User: Which surface of this bacterial S1 motif domain-containing protein does the minibinder cover?

Target: MNEISDLQPGILLEGVVTNVAAFGAFVDIGVHQDGLAHIFALADKFVKDPHTVVKVGQVVKVKVLEVDERRKRIALMMRLADTPAPQT

Starting binder: DNKLRKEALRLAAVSRRIIRELFGRMFREAKGNEELKKKVINLFKKSYKLLKELLKKIEKGEISKKTINYFIVKFTDIGYDIAELEEEIKKN

Here is the predicted structure of the unmutated complex.
């Protein structure tokens, strides 16, 4: 996994939080473009300030929700409980 | 169902908060630059339109997991737009 074109919705990755904003967290997932986990996608509870949930440098597990390869935008989900893995 | 409706309402609530808090600040920070002010206003309108679409779906009871994911993706796209505009404002 080394290019944005290798991504597809539904895959699980590890990444490193690169920036925390009021609307979510940017995550480096190794494809030369940060993905963005929207504040709603950070936790199953109401989050007032994303800095209380994640911090820069933190390793996080994310699922790819959607990839816009043309615009180089990647929507990520950190709330992984809703797919407890059909394999298990 | 009731769980999905609660999730959609929470997404709407957090999105409305972002619209209220961030765009007011960004507009003030764009002071003195009419082009940036127009960009802030346009992004605010885009964000508000998306929120209205979500609220309409909730009112009609047209909420599914697929619908919620659609709006998460669209609001994530708004987040990228916000980050790009904030960088332009910092350079101002």
């Amino acid at each position: 996994m080394n290019e944005i074109s290798d991504l597809q919705p539904g895959i699980l990755l590890e990444g490193v939080v690169t920036n925390v904003a009021a609307f979510g967290a940017f995550v480096d997932i190794g494809v030369h473009q940060d993905g963005l986990a929207h504040i709603f996608a950070l936790a199953d509870k109401f989050v007032k300030d994303p800095h209380t949930v994640v911090k820069v440098g933190q390793v996080v597990k994310v699922k790819v929700l959607e990839v816009d390869e043309r615009r180089k935008r990647i929507a990520l989900m950190m709330r992984l409980a809703d797919t407890p893995a059909p394999q298990t | 169902d009731n769980k999905l409706r609660k999730e959609a309402l929470r997404l709407a609530a957090v999105s409305r908060r972002i619209i209220r808090e961030l765009f007011g600040r960004m507009f003030r920070e764009a002071k003195g630059n009419e082009e940036l002010k127009k960009k802030v206003i346009n992004l605010f309108k885009k964000s508000y339109k998306l929120l209205k679409e979500l609220l309409k779906k909730i009112e009609k009871g047209e909420i599914s997991k697929k619908t919620i994911n659609y709006f998460i993706v669209k609001f994530t796209d708004i987040g990228y737009d916000i980050a790009e505009l904030e960088e332009e404002i910092k350079k101002n």

Advisor: It covers a strand surface bearing target F23, F26, L36 and H38, a short helix carrying F40, and a basic patch at R71 and R73. The binder's first and third helices make the contacts. All structures and binding outcomes here are computed, not measured. Each mutant is compared with the reference, the best design so far.

User: Binder F75 rests on target H38, and binder I82 on target F23. What does F75M+I82D do?

Advisor: It is predicted to weaken binding. Both contacts persist, but aspartate probably suits an aromatic neighbor poorly, and methionine may also contribute.

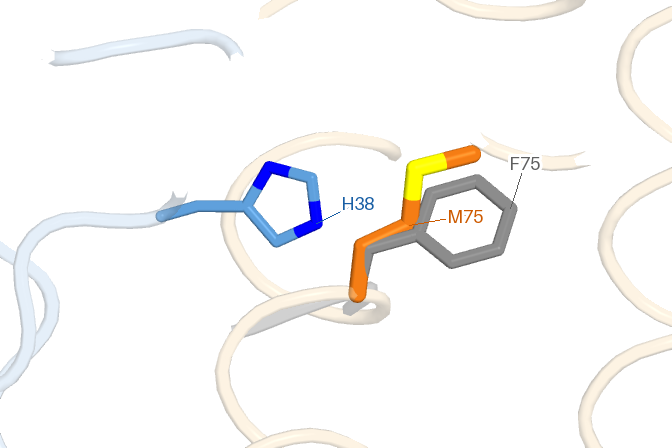
F75M beside target H38, with the old side chain gray, the new one orange and target residues blue. The close-ups each come from a single predicted structure, whose polar contacts are dashed; some don't hold up in repeat predictions, and the text doesn't count them.

User: And E7K+R17N? E7 forms a salt bridge with target R79, while R17 lies against target K48.

Advisor: Predicted binding is essentially unchanged. K7 touches target F40 and N17 has no steady partner, so neither original contact seems essential.

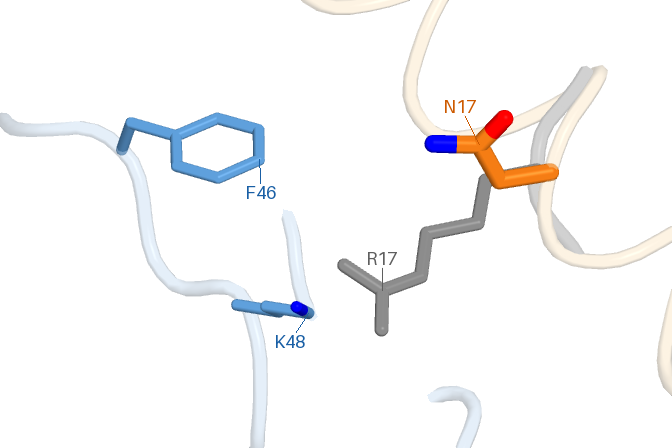
R17N with target F46 and K48.

User: V73 touches target L65 and E66, and D81 pairs with target R71 and R73. What about V73Y+D81E?

Advisor: Expect a much weaker binder. Y73 keeps only target E66, E81 loses both salt bridges, and binder D77 loses a hydrogen bond to target R73. Disrupting this charged cluster is a plausible cause, though either replacement could be responsible.

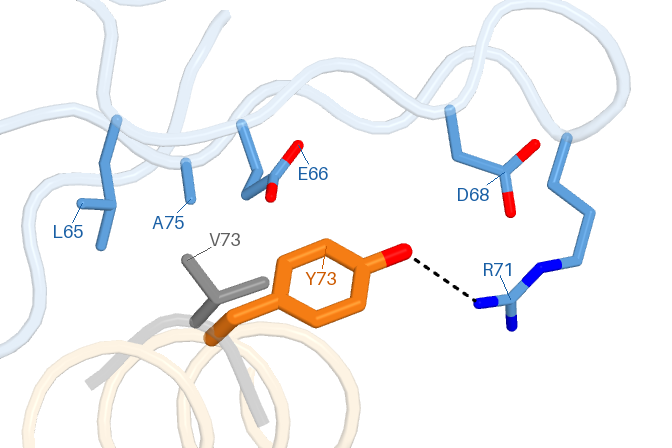
V73Y with target L65, E66 and R71.

User: Y80 lies against target F26, L36 and R73 and hydrogen-bonds to the target backbone at D34, L36 and I74. E86 grazes target F23. How does Y80R+E86A fare?

Advisor: The pair is predicted to weaken binding. R80 gains a salt bridge with target D34 but keeps only that residue's backbone bond, and A86 makes no steady contact. Arginine probably fills this partly hydrophobic site less well than a ring.

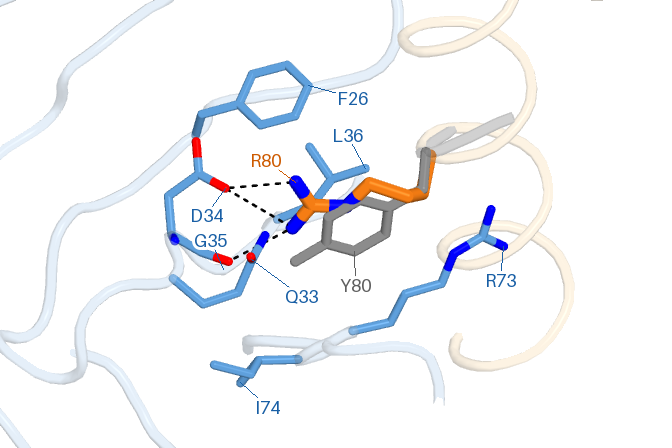
Y80R with target F26, D34, L36 and R73.

User: Suppose Y80R accompanies I68V instead, where I68 only brushes target F40?

Advisor: I68V+Y80R is expected to be a far weaker binder. V68 loses that touch, while R80 loses target L36 and sits near the like charge of target R73. Both changes may add to the penalty.

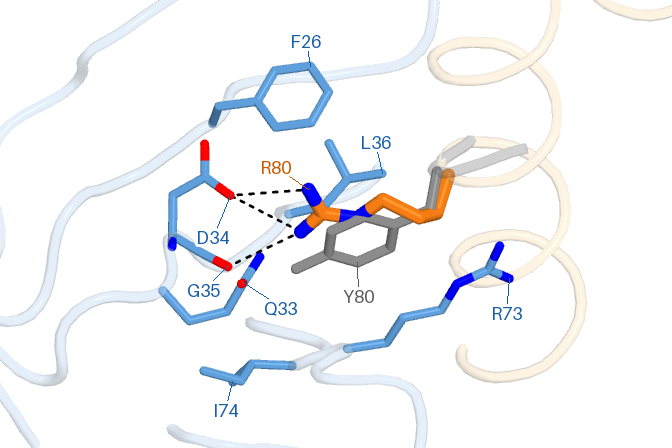
Y80R with target F26, D34, L36 and R73.

User: R10 touches target F40 and K45, bonds to the K45 backbone and lies near target R79. V14 touches target I39. What comes of R10E+V14Q?

Advisor: This mutant is predicted to strengthen binding and becomes the reference. E10 forms a salt bridge with target R79 and bonds to the target F46 backbone. Q14 touches target I39 and F46 and bonds to the target V47 backbone. Polar side chains seem to suit this loop's available backbone groups, though their contributions aren't separated.

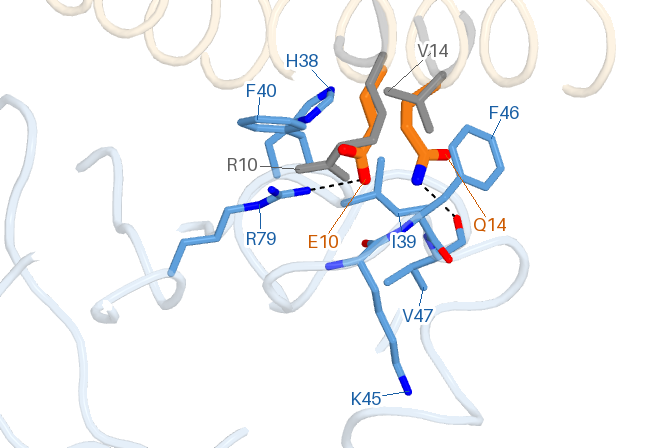
R10E and V14Q with target I39, F46, V47 and R79.

User: What about Y80P+E86N, replacing the tyrosine against target F26, L36 and R73 and the glutamate skimming target F23?

Advisor: Predicted binding weakens sharply. P80 touches only target R73, and N86 has no steady partner. Proline likely both empties the site and distorts the helix.

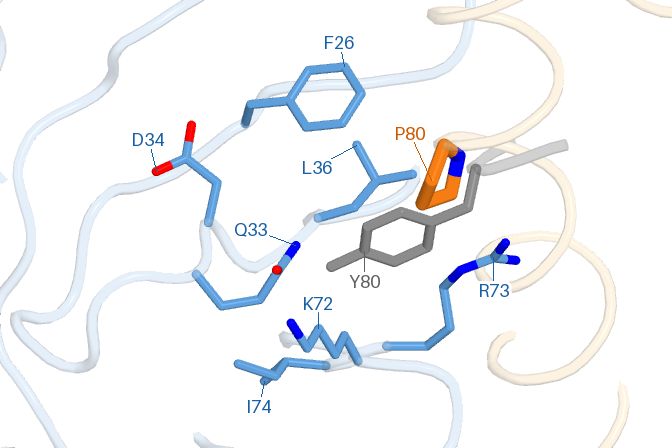
Y80P with target F26, L36 and R73.

User: Q14 holds the target's V47 backbone, and I18 touches target F23. How about Q14Y+I18Y?

Advisor: It is expected to be a weaker binder. Y14 keeps the backbone bond and Y18 adds a hydrogen bond to target H38, but binder E10 loses target F46. Two bulky rings may displace their neighbors despite their own added contacts.

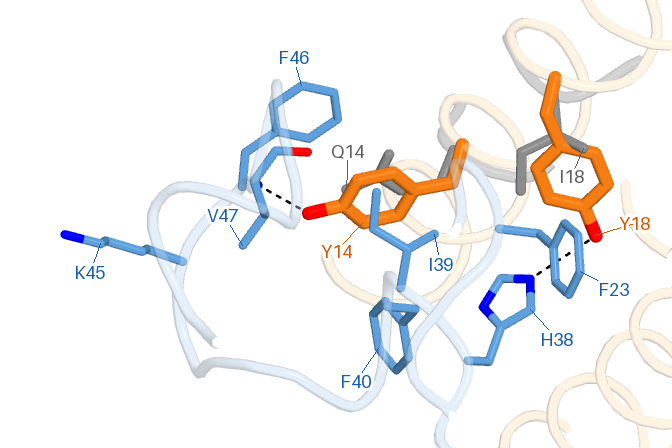
Q14Y and I18Y with target F23, H38, F46 and V47.

User: And V73F+Y80L, changing the valine by target E66 and the tyrosine bonded to the target backbone?

Advisor: These replacements are predicted to weaken binding greatly. F73 touches target E66 and A75. L80 still meets target F26, L36 and R73, but without hydrogen bonds. Leucine may fill the site poorly, or a ring at binder position 73 may be too large.

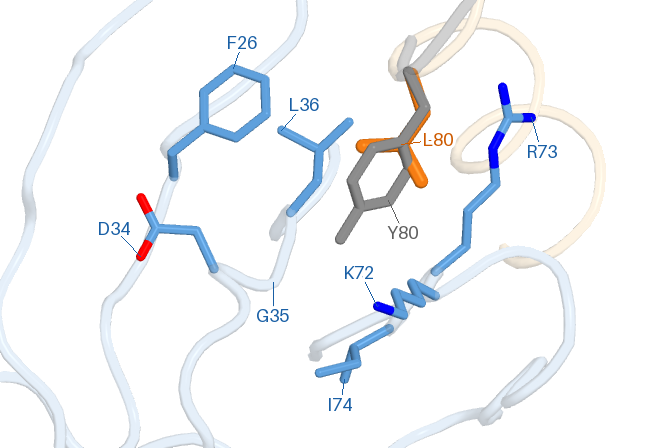
Y80L with target F26, L36 and R73.

User: E10 engages target F40, F46 and R79, while I72 touches target F40 and L65. What does E10R+I72L do?

Advisor: It is expected to be a stronger binder, and becomes the reference. The restored R10 bonds to the target backbone at F40, A43 and K45. L72 adds target H38, and binder I68 settles against target F40. Leucine may seat the helices better, letting arginine reach further along the loop. Evidently the salt bridge from position 10 is dispensable.

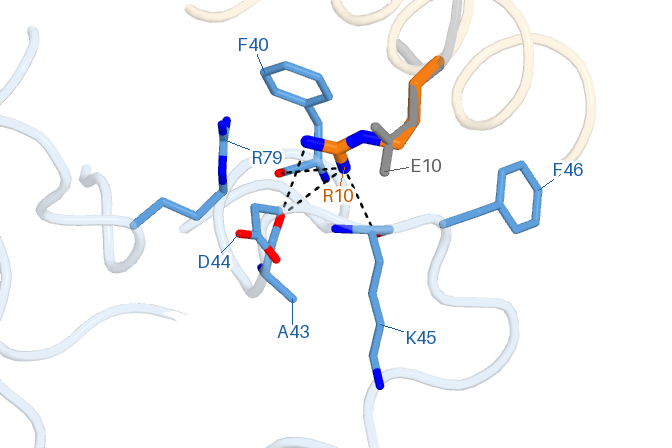
E10R with target F40, A43, K45 and R79.

User: E7 now hardly reaches target F40, and binder F23 has no steady target contact. What about E7D+F23Y?

Advisor: Predicted binding stays about level. D7 touches target F40 and Y23 remains uninvolved, suggesting both positions are peripheral.

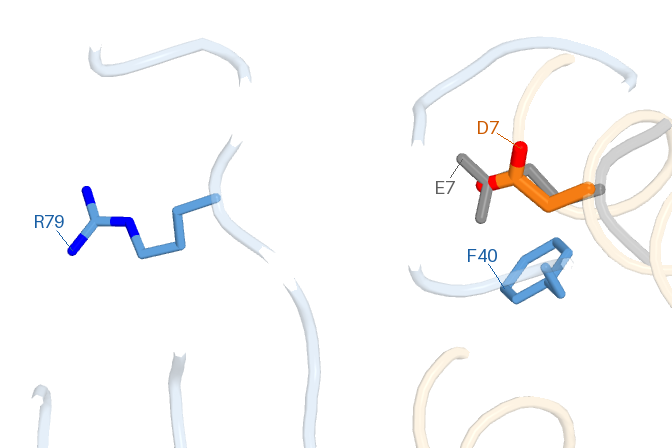
E7D with target F40 and R79.

User: D77 forms salt bridges with target R71 and R73, and Y80 has its backbone bonds. What happens with D77S+Y80F?

Advisor: There is little predicted change. S77 hydrogen-bonds to target R73, while F80 lies against target F26, G35, L36, R73 and I74. The ring apparently matters more than its hydroxyl, and the charge at binder position 77 seems optional.

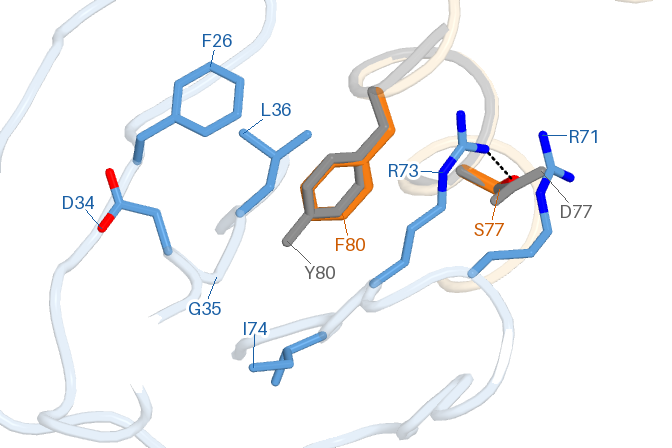
Y80F and D77S with target F26, L36, R71 and R73.

User: R17 touches target F46 and K48 and bonds to the K48 backbone. L22 touches target A22. And R17M+L22Y?

Advisor: The expected binding is much the same. M17 retains only the target K48 contact, while Y22 bonds to the target A22 backbone and reaches target F23. The loss and gain may cancel, or both may be minor.

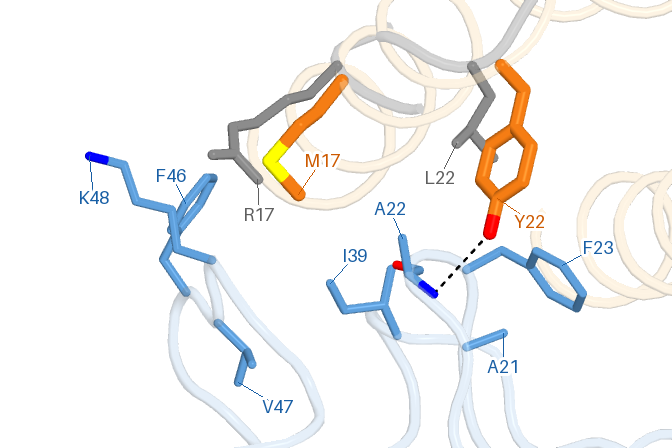
R17M and L22Y with target A22, F23, F46 and K48.

User: What about L22Y+Y80F, at the leucine by target A22 and the tyrosine by target F26?

Advisor: Predicted binding holds steady. Both rings repeat their earlier contacts, although binder A83 loses target F26. Again, the hydroxyl at position 80 looks dispensable.

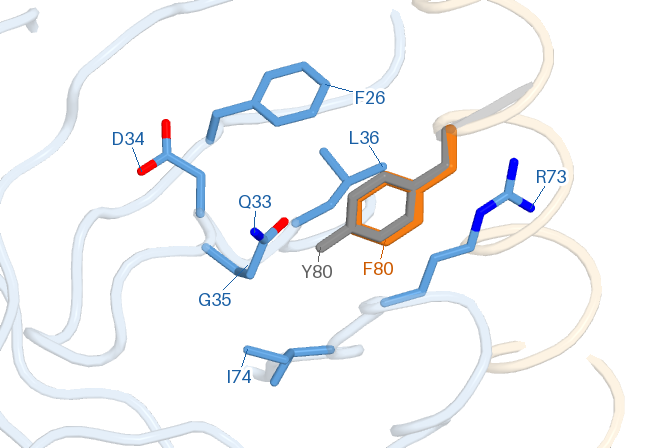
Y80F with target F26, L36, R73 and I74.

User: R10 bonds along the target backbone from F40 to K45, and L11 rests on target F40. How does R10Q+L11P fare?

Advisor: A far weaker binder is expected. Q10 touches only target F46. P11 still meets target F40, but binder R17, I18 and L22 lose contacts. Proline may distort the first helix, compounding the loss of arginine's bonds.

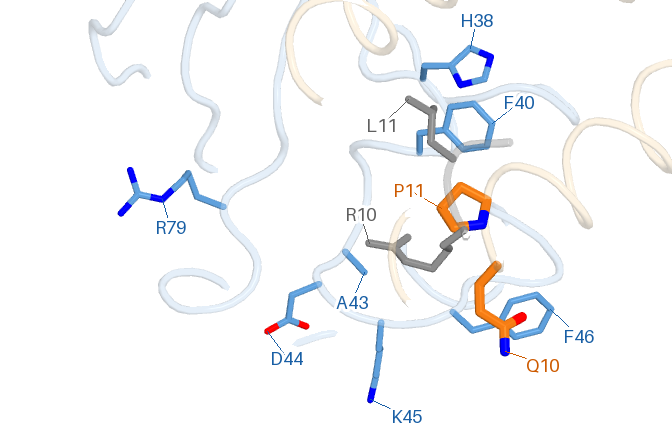
R10Q and L11P with target F40, A43, K45 and F46.

User: And L22Y+N69A? L22 touches target A22, while N69 has no steady partner.

Advisor: It is predicted to leave binding about unchanged. A69 makes no steady contact, so Y22's added backbone bond appears to offer little.

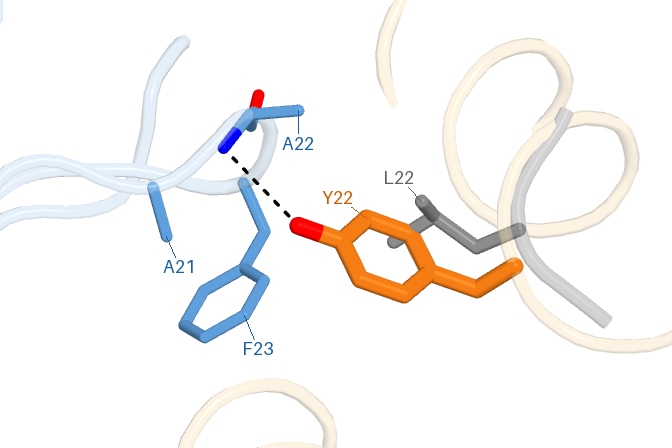
L22Y with target A22 and F23.

User: L11 lies on target F40, and R17 on target F46 and K48. What does L11G+R17E do?

Advisor: It is predicted to weaken binding severely. G11 and E17 scarcely reach the target, and binder R10 loses target F40. Since asparagine and methionine are tolerated at position 17, glycine's lost packing and helix stability are the likelier cause, though glutamate's charge could contribute.

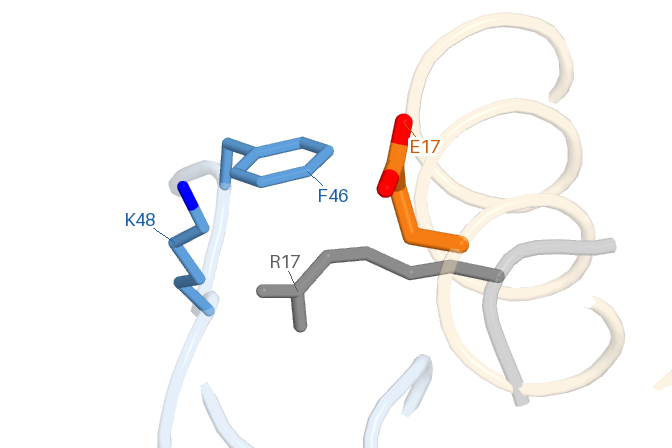
R17E with target F46 and K48.

User: Which design comes out best overall?

Advisor: The E10R+I72L mutant, expected to be a far stronger binder than the start. With R10 restored, its net replacements are V14Q+I72L.

Final binder: DNKLRKEALRLAAQSRRIIRELFGRMFREAKGNEELKKKVINLFKKSYKLLKELLKKIEKGEISKKTINYFLVKFTDIGYDIAELEEEIKKN

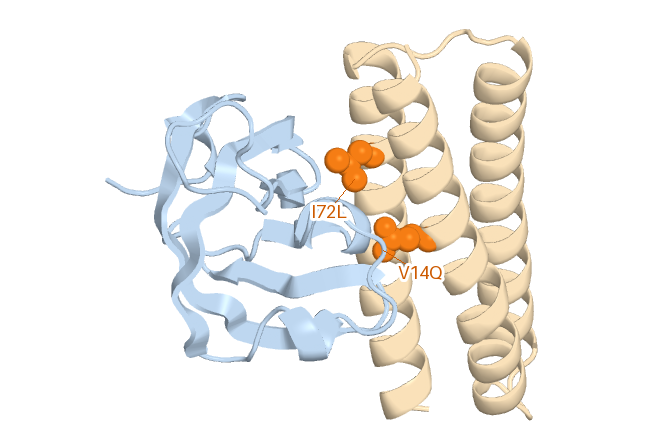
The final complex, with the target pale blue, the binder pale orange and side chains differing from the start as orange spheres.

User: What does this target want from a binder?

Advisor: The predictions favor an aromatic ring, tyrosine or phenylalanine, at binder position 80, against target F26, L36 and R73. Around target F40 and H38 they favor hydrophobic side chains, as in binder L11, I68, L72 and F75. They also favor hydrogen bonds to the target backbone from F40 to V47, supplied by binder R10 and Q14. Binder D81 and E84 complement the target's basic patch, where serine can stand in for binder D77. Binder positions 7, 17, 22, 23 and 69 tolerate some change.

The replacements to avoid come from pairs, so individual blame is uncertain. The predictions disfavor proline or glycine within the contacting helices, arginine or leucine at binder position 80, rings at 73 or at 14 and 18 together, and aspartate at 82 against target F23.